A surface built largely from β-strands, rich in carboxylates and amides and with few exposed hydrophobic groups, poses a hard chemical problem: a binder has to replace the water around those polar groups with partners that suit them equally well. This was the site presented to an antibody Fv by the bacterial RNA-binding protein KhpA. None of these antibodies was made or assayed, and all structures and binding effects are predictions.

Target sequence: MAVTDAVELIVKMLVKYPEDVGIQVNSFEPEEEDLSQLDISLQVHPDDRGRVIGRRGKTINALRTVIKAAAVKSQQRINIEVLDN

Starting antibody: VH: EVQLVESGAEVKKPGASVKVSCKASGYTFTRFLIHWVRQAPGQRLEWMGWIHVKYPYKKYSQKFQDRVTITRDTSASTAYMELSSLRSEDTAIYYCAREKRQEIIFSGKRYLQYEMYWGQGTLVTVSS VL: QSALTQPASVSGSPGQSITISCTGTSSDVGKFHGVSWFQQHPGKAPKLMLYDVSKRQSGVSSRFSGSKSGNTASLTISGLQAEDEADYYCSSLTASFRWVFGGGTKLTVL

Predicted structure:
């Protein structure tokens, strides 16, 4: 199960409009490291942004924590942001 | 729309340095690579290097690594290429190019979005 | 030294099909990002035509198609037109993330 599959699953479970969930992934592998860099950008329905971010960012930070922990096993560095729109 | 606007043409003497700028607009500057590619008159394209703007990782061509420096200024959305110890054979058009490689996941579908946009080119002439 | 070899020139008549080859000296052709093809008219910046071997950039005619077999990628232009006369470059990203161009192929439409 790829890390991006986990992100998609969790975000779809958090939102009212799972059919509007979009994920943009930019990956990069620096030559001198065996770790890949994944920049994950989440687009959700405007009414769902607050649900994904959570009060004081607690929900999005919990997502970041879980996904980053999973990414250590797969040798990936993770950045996650929620797009404005 | 994506635009890359390079600085104007330059005339230099052998031994000098040149710094070409590439101002980007129409996209999030920090997300993608900027390449520098040159083309001497009547000759092939030569890749010089790239920079990833956000994680300022760089890669230089082995041919140019001793003389080229690629930098960026994120507040100005501008990338720079500096070539030192110029020789007459460095006379060329210098291009910046933005490479976008992004996977999109939407409604259970996955596809690659790939784009390459080029600046207009900057002529650098090296003559004695 | 280029890792990608192209013929120096090819020619064809209007309406015909032509093929331009791009051969790697190692397995890096198409292994990491696939092969891209650029068209360049005199005095202009290159234009992306194909990426990932066979995928056309938006706005590129279906007359342009791509394929790969082993370490050789091919660009095919069908229904050749005068405006197709240009230089064509293949490119690929090496295992060490260096961008490599082929030597270019001048296409002449007779």

Antibody residues are marked heavy or light and numbered sequentially along each chain. In the starting model, which served as the first lead, CDR-H3 ran along a target strand, pairing the backbones of heavy Glu103 and Ile105 with those of target Val25 and Ile23. CDR-H2 covered target Phe28 and reached target Gln37 and Asp39.

The first mutant carried proline in place of heavy Lys54, threonine in place of heavy Tyr55, and arginine in place of both heavy Lys59 and heavy Glu103. Heavy Lys54 had formed a salt bridge with target Asp39, and heavy Tyr55 had packed against and hydrogen-bonded to target Gln37 and Asp39. Heavy Lys59 had grazed target Glu31, while heavy Glu103 had paired with target Val25. The set was predicted to be strongly deleterious, and no reliable binding mode emerged. Removing both partners of target Asp39 may have contributed, though no mutation was isolated.

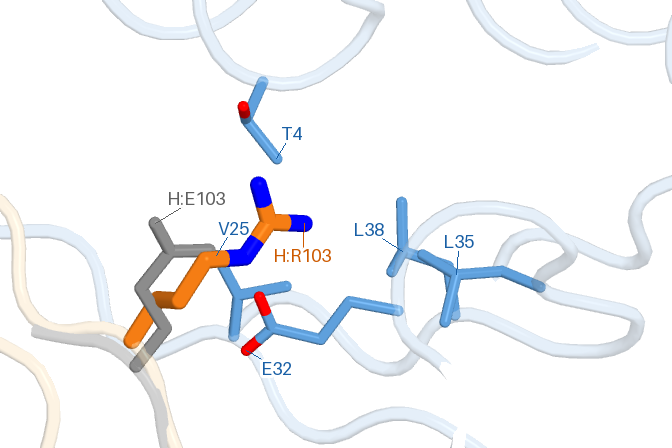
Arginine in place of heavy Glu103, with the old side chain gray, the new one orange, and target residues including Thr4, Val25 and Glu32 blue. Dashes in these pictures mark polar contacts in a single prediction; some don't hold up in repeat predictions, and the text doesn't count them.

Next came tryptophan in place of heavy Arg31, arginine in place of heavy Ile104, serine in place of heavy Ile105 and histidine in place of heavy Arg110. Heavy Arg31 had bonded to target Gln24 and Glu81, the isoleucines had rested on target Gln24 and Ile23, and heavy Arg110 had formed a salt bridge with target Asp5. This combination was also predicted to be strongly deleterious. The complex could not be modelled with confidence, perhaps because the paired strands had lost their nonpolar cover.

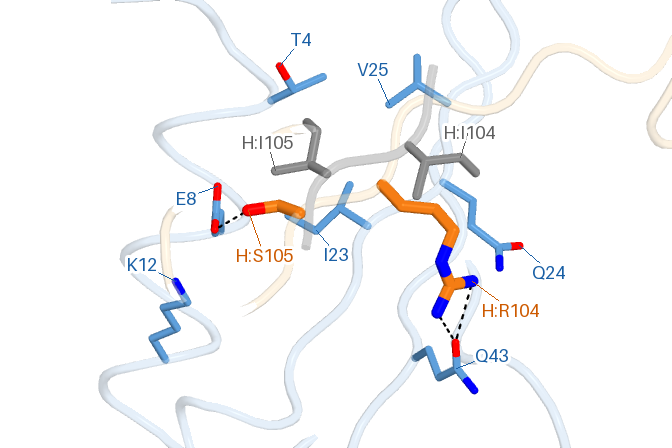
Serine in place of heavy Ile105 and arginine in place of heavy Ile104, near target Ile23, Gln24 and Val25.

Another mutant had histidine in place of heavy Phe32, valine in place of heavy Ile105, leucine in place of heavy Phe106 and tyrosine in place of light Ser96. Heavy Phe32 had brushed target Asn26, heavy Ile105 had held target Ile23, and heavy Phe106 had lain against target Asp20 and Val21. Light Ser96 had no stable contact. The predicted effect was severely deleterious, leaving no dependable structure from which to assign a cause.

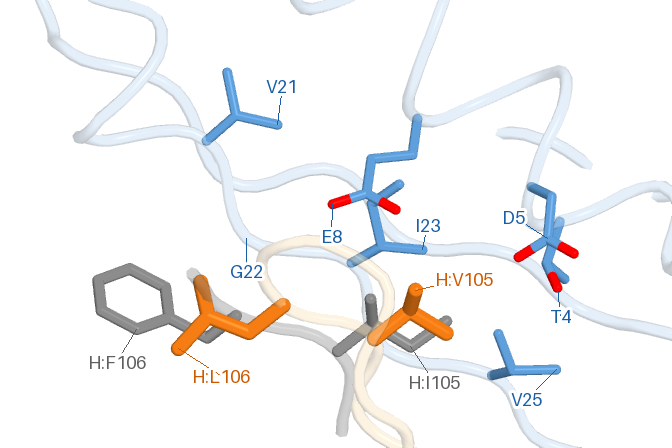
Valine in place of heavy Ile105 and leucine in place of heavy Phe106, beside target Val21, Gly22 and Ile23.

Leucine in place of each of heavy Phe32, Tyr55 and Ile105 was then combined with phenylalanine in place of heavy Tyr57. The first three had lain by target Asn26, Gln37 and Asp39, and Ile23, respectively. Heavy Tyr57 had covered target Phe28 and Pro30 and hydrogen-bonded to target Arg77. Together they were predicted to be strongly deleterious, and the antibody's placement became uncertain. These seemingly mild mutations removed both tyrosine hydroxyls, plausibly a high price on so polar a surface.

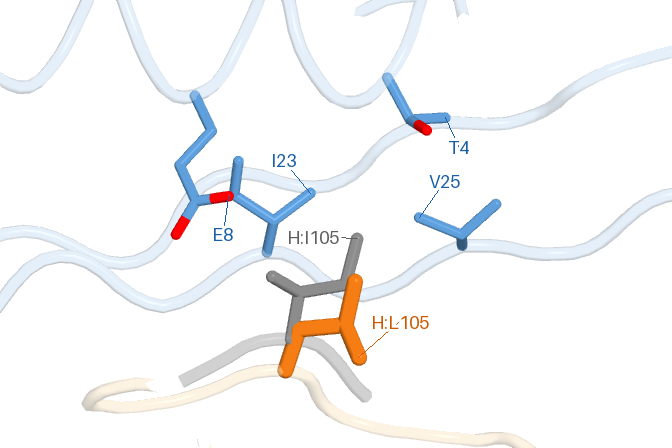
Leucine in place of heavy Ile105, with target Thr4, Glu8, Ile23 and Val25.

Arginine in place of heavy Tyr55, the partner of target Gln37 and Asp39, was tried alone. It was predicted to be neutral and was not kept. The arginine formed a salt bridge with target Asp39 and both packed against and hydrogen-bonded to target Asn79. Elsewhere, heavy Lys59 reached the backbone of target Glu29, and light Phe97 met target Ser27 and Phe28. One set of polar contacts had apparently been traded for another of similar worth.

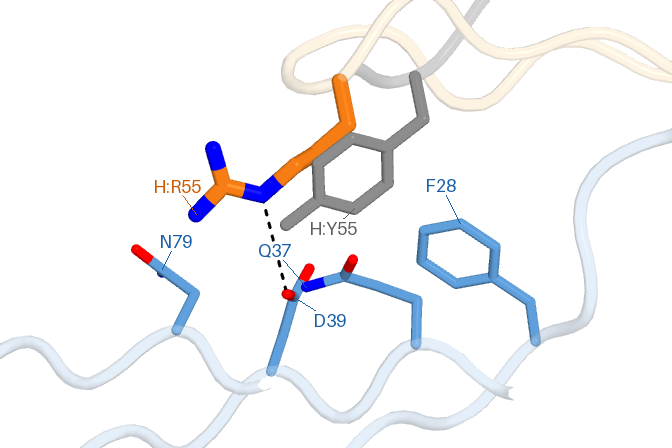
Arginine in place of heavy Tyr55, among target Phe28, Gln37, Asp39 and Asn79.

The following mutant paired glycine in place of heavy Phe32, at the fringe of target Asn26, with lysine in place of heavy Arg110, the salt-bridge partner of target Asp5. The pair was predicted to be deleterious. The glycine made no lasting contact, the lysine scarcely reached target Asp5, and heavy Ile104 and Ile105 lost their packing on target Gln24 and Ile23. This suggested a shift in CDR-H3, which either mutation could have caused.

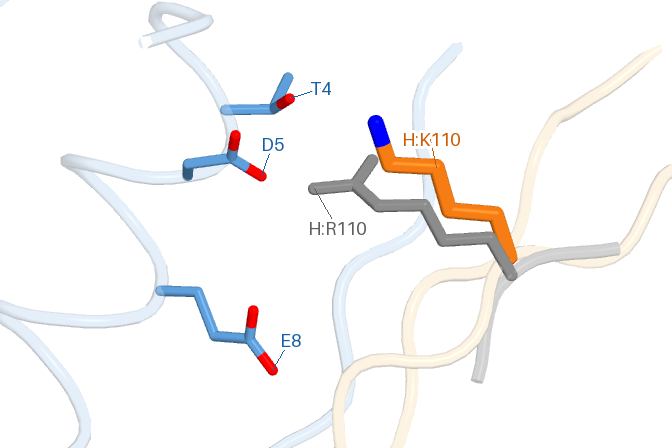
Lysine in place of heavy Arg110, near target Thr4, Asp5 and Glu8.

Arginine in place of heavy Glu103 then returned alongside leucine in place of heavy Phe106, altering the residue paired with target Val25 and the ring over target Asp20 and Val21. The prediction was strongly deleterious, with no trustworthy complex. Arginine can make the same backbone bonds as glutamate, so the cause may have been an effect of the reversed charge on the loop, the loss of the ring, or both.

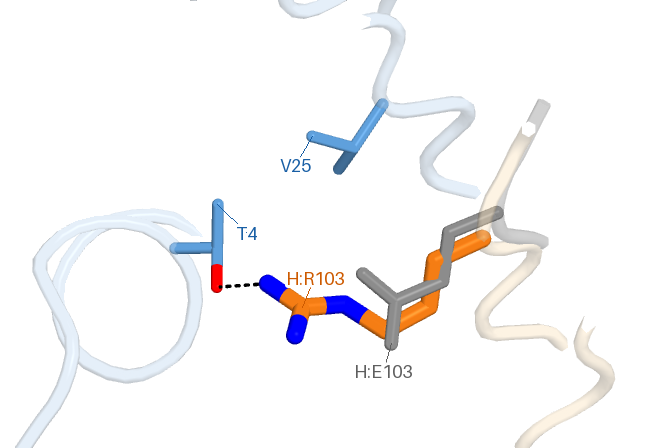
Arginine in place of heavy Glu103, with target Thr4 and Val25.

A further mutant brought phenylalanine in place of heavy Tyr55, glycine in place of heavy Ser107, proline in place of heavy Arg110 and leucine in place of light Arg98. Heavy Tyr55 had bonded to target Gln37 and Asp39, heavy Ser107 had skimmed target Glu19 and Val21, and heavy Arg110 had paired with target Asp5. Light Arg98 had no persistent contact. These mutations were predicted to be highly deleterious and gave no credible binding mode. Glycine and proline together might have reshaped CDR-H3, although the lost hydroxyl was another candidate.

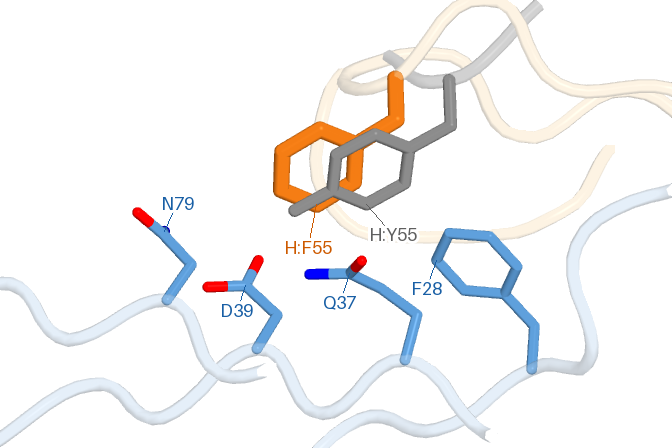
Phenylalanine in place of heavy Tyr55, with target Phe28, Gln37, Asp39 and Asn79.

On its own, histidine in place of heavy Arg110, the counter-charge to target Asp5, was predicted to be neutral, so the starting antibody remained the current lead. The histidine hydrogen-bonded to target Asp5, heavy Ile105 gained packing on target Thr4, and the backbone of heavy Ser107 bonded to target Glu8. The salt bridge therefore seemed replaceable.

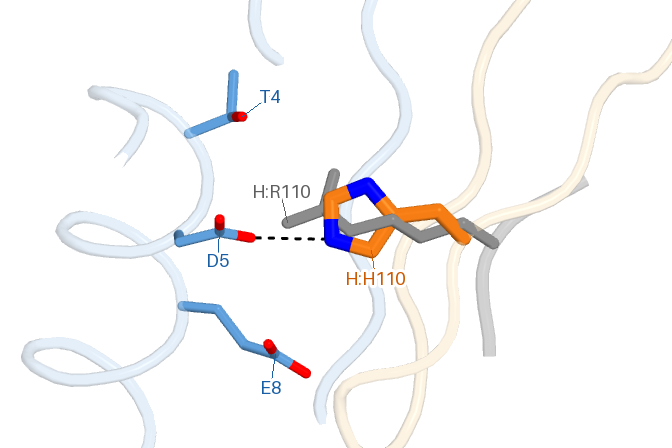
Histidine in place of heavy Arg110, near target Thr4, Asp5 and Glu8.

Lysine in place of heavy Arg31 changed a residue that had hydrogen-bonded to target Gln24 and formed a salt bridge with target Glu81. It was predicted to be beneficial, and this mutant became the current lead. The lysine kept the hydrogen bond but lost the salt bridge, so the contacts did not explain the gain.

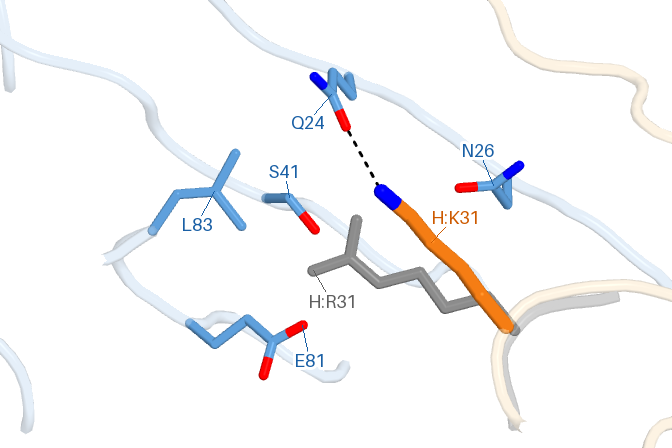
Lysine in place of heavy Arg31, with target Gln24, Asn26, Ser41 and Glu81.

Onto that lead went proline in place of heavy Val53, which had no regular target contact, and tyrosine in place of light Phe97, which by then lay against target Ser27, Phe28 and Glu29. The pair was predicted to be beneficial, and both were carried forward. The tyrosine packed against target Phe28 and Glu29, while the proline stayed off the target. Heavy Lys31 gained a hydrogen bond to target Ser41, whereas heavy Lys59 and Ile105 lost packing on target Glu31 and Glu8, respectively. Proline may have stiffened CDR-H2, or the more polar ring may have suited the acidic target loop.

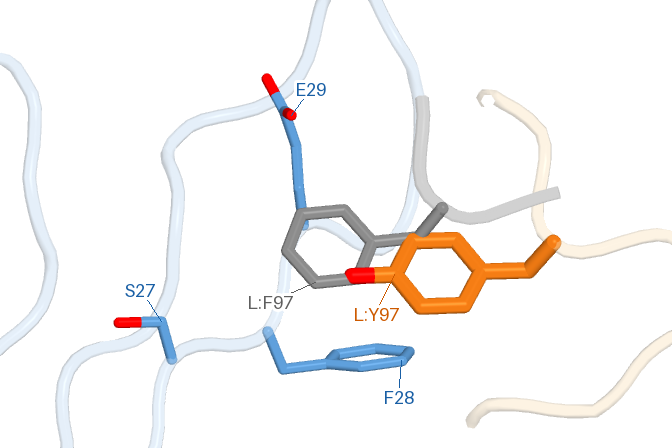
Tyrosine in place of light Phe97, beside target Ser27, Phe28 and Glu29.

Asparagine in place of heavy Gly108 added a side chain where the loop had only glanced off target Glu8 and Lys12. The predicted effect was neutral, and the glycine stayed. The asparagine hydrogen-bonded to target Lys12, but that bond probably did little more than replace one to water.

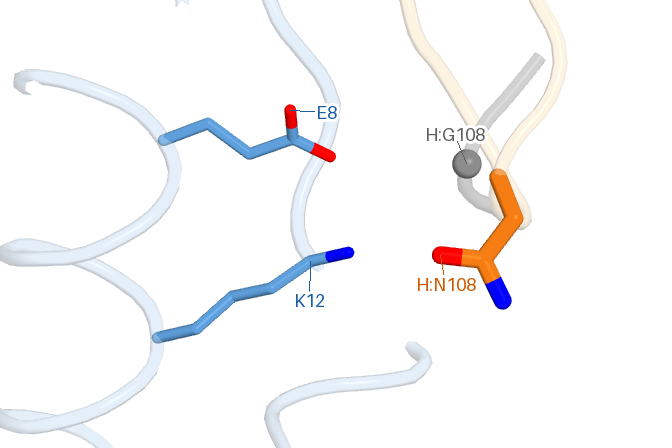
Asparagine in place of heavy Gly108, with target Glu8 and Lys12.

The next mutant combined arginine in place of heavy Ser107, threonine in place of heavy Tyr111, phenylalanine in place of heavy Met116 and lysine in place of light His33. The serine had lightly touched target Glu19 and Val21, and the others had no steady contact. Predicted to be beneficial, the whole set passed into the current lead. The arginine formed a salt bridge with target Asp20 and a hydrogen bond to the backbone of target Glu19, and light Tyr97 gained packing on target Glu31. The other new residues stayed clear of the target. Charge pairing offered a possible explanation, but indirect effects on loop shape could not be excluded.

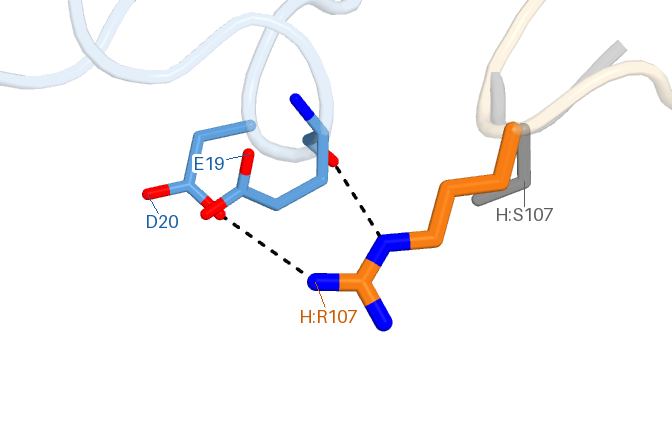
Arginine in place of heavy Ser107, with target Glu19 and Asp20.

Glycine in place of heavy Arg107 and threonine in place of heavy Arg110 followed. The former arginine had engaged target Glu19 and Asp20, and the latter target Thr4 and Asp5. This mutant was predicted to be neutral and was not adopted. Neither new residue held on to the target, which implied that these salt bridges added little net benefit. It also cast doubt on heavy Arg107 as the source of the preceding gain.

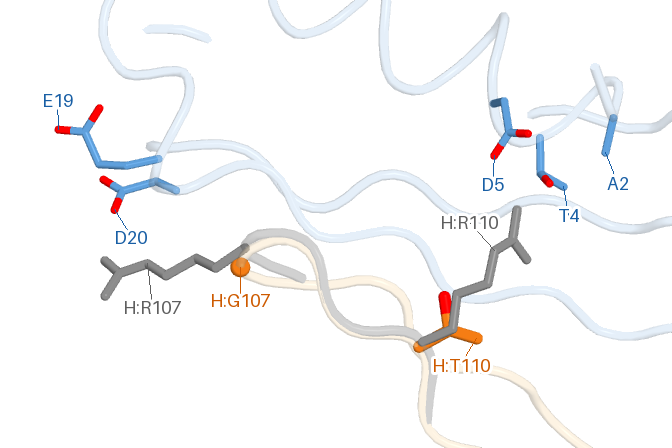
Glycine in place of heavy Arg107 and threonine in place of heavy Arg110, with target Thr4, Asp5, Glu19 and Asp20.

Leucine in place of heavy Phe32, which made only slight contact with target Asn26, was then examined alone. It was predicted to be deleterious and was dropped. The leucine touched target Asn26 just as lightly, and heavy Tyr55 gained packing on target Phe28. However, heavy Lys31 lost its hydrogen bond to target Gln24, heavy Trp50 its packing on target Phe28, and heavy Lys54 its salt bridge with target Asp39. The phenylalanine probably braced the surrounding loops, consistent with the poorer predictions for every mutant that put histidine, glycine or leucine there.

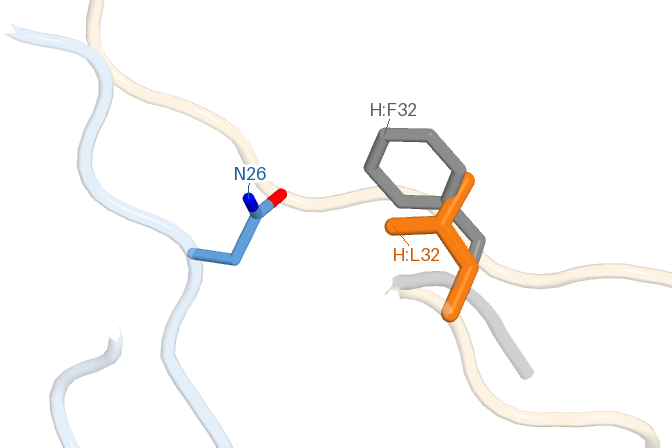
Leucine in place of heavy Phe32, beside target Asn26.

The best design overall thus carried heavy Lys31, Pro53, Arg107, Thr111 and Phe116 with light Lys33 and Tyr97. It was predicted to be far better than the starting antibody, and its interface was modelled with confidence.

Final antibody: VH: EVQLVESGAEVKKPGASVKVSCKASGYTFTKFLIHWVRQAPGQRLEWMGWIHPKYPYKKYSQKFQDRVTITRDTSASTAYMELSSLRSEDTAIYYCAREKRQEIIFRGKRTLQYEFYWGQGTLVTVSS VL: QSALTQPASVSGSPGQSITISCTGTSSDVGKFKGVSWFQQHPGKAPKLMLYDVSKRQSGVSSRFSGSKSGNTASLTISGLQAEDEADYYCSSLTASYRWVFGGGTKLTVL

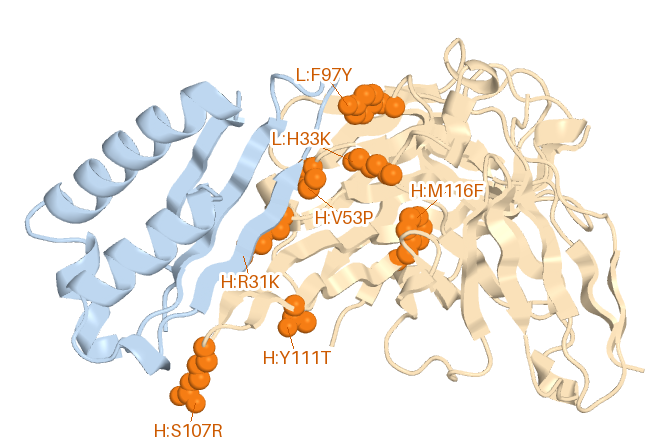
The whole final complex, with the target pale blue, the antibody pale orange and the side chains that differ from the start as orange spheres.

The predictions favored a binder that paired CDR-H3 with the backbone of target Ile23 and Val25, keeping heavy Glu103 and the hydrophobic run of heavy Ile104, Ile105 and Phe106. In the favored model, heavy Leu33, Trp50, His52 and Tyr57 surrounded target Phe28, and light Tyr97 lay along target Glu29 to Glu31. Hydrogen-bonding side chains served the polar strands: heavy Lys31 and Gln102 at target Gln24, and heavy Lys54 and Tyr55 at target Asp39. Lysine was preferred to arginine at heavy position 31, whereas arginine could stand in for heavy Tyr55.

Polar contacts from heavy positions 107, 108 and 110 appeared to count for little, despite the target's acidity. The predictions argued against replacing heavy Phe32, however slight its direct contact, and against combinations that altered heavy positions 103 to 106 or stripped hydrogen-bonding groups from CDR-H2, although the individual costs within those combinations remained unresolved.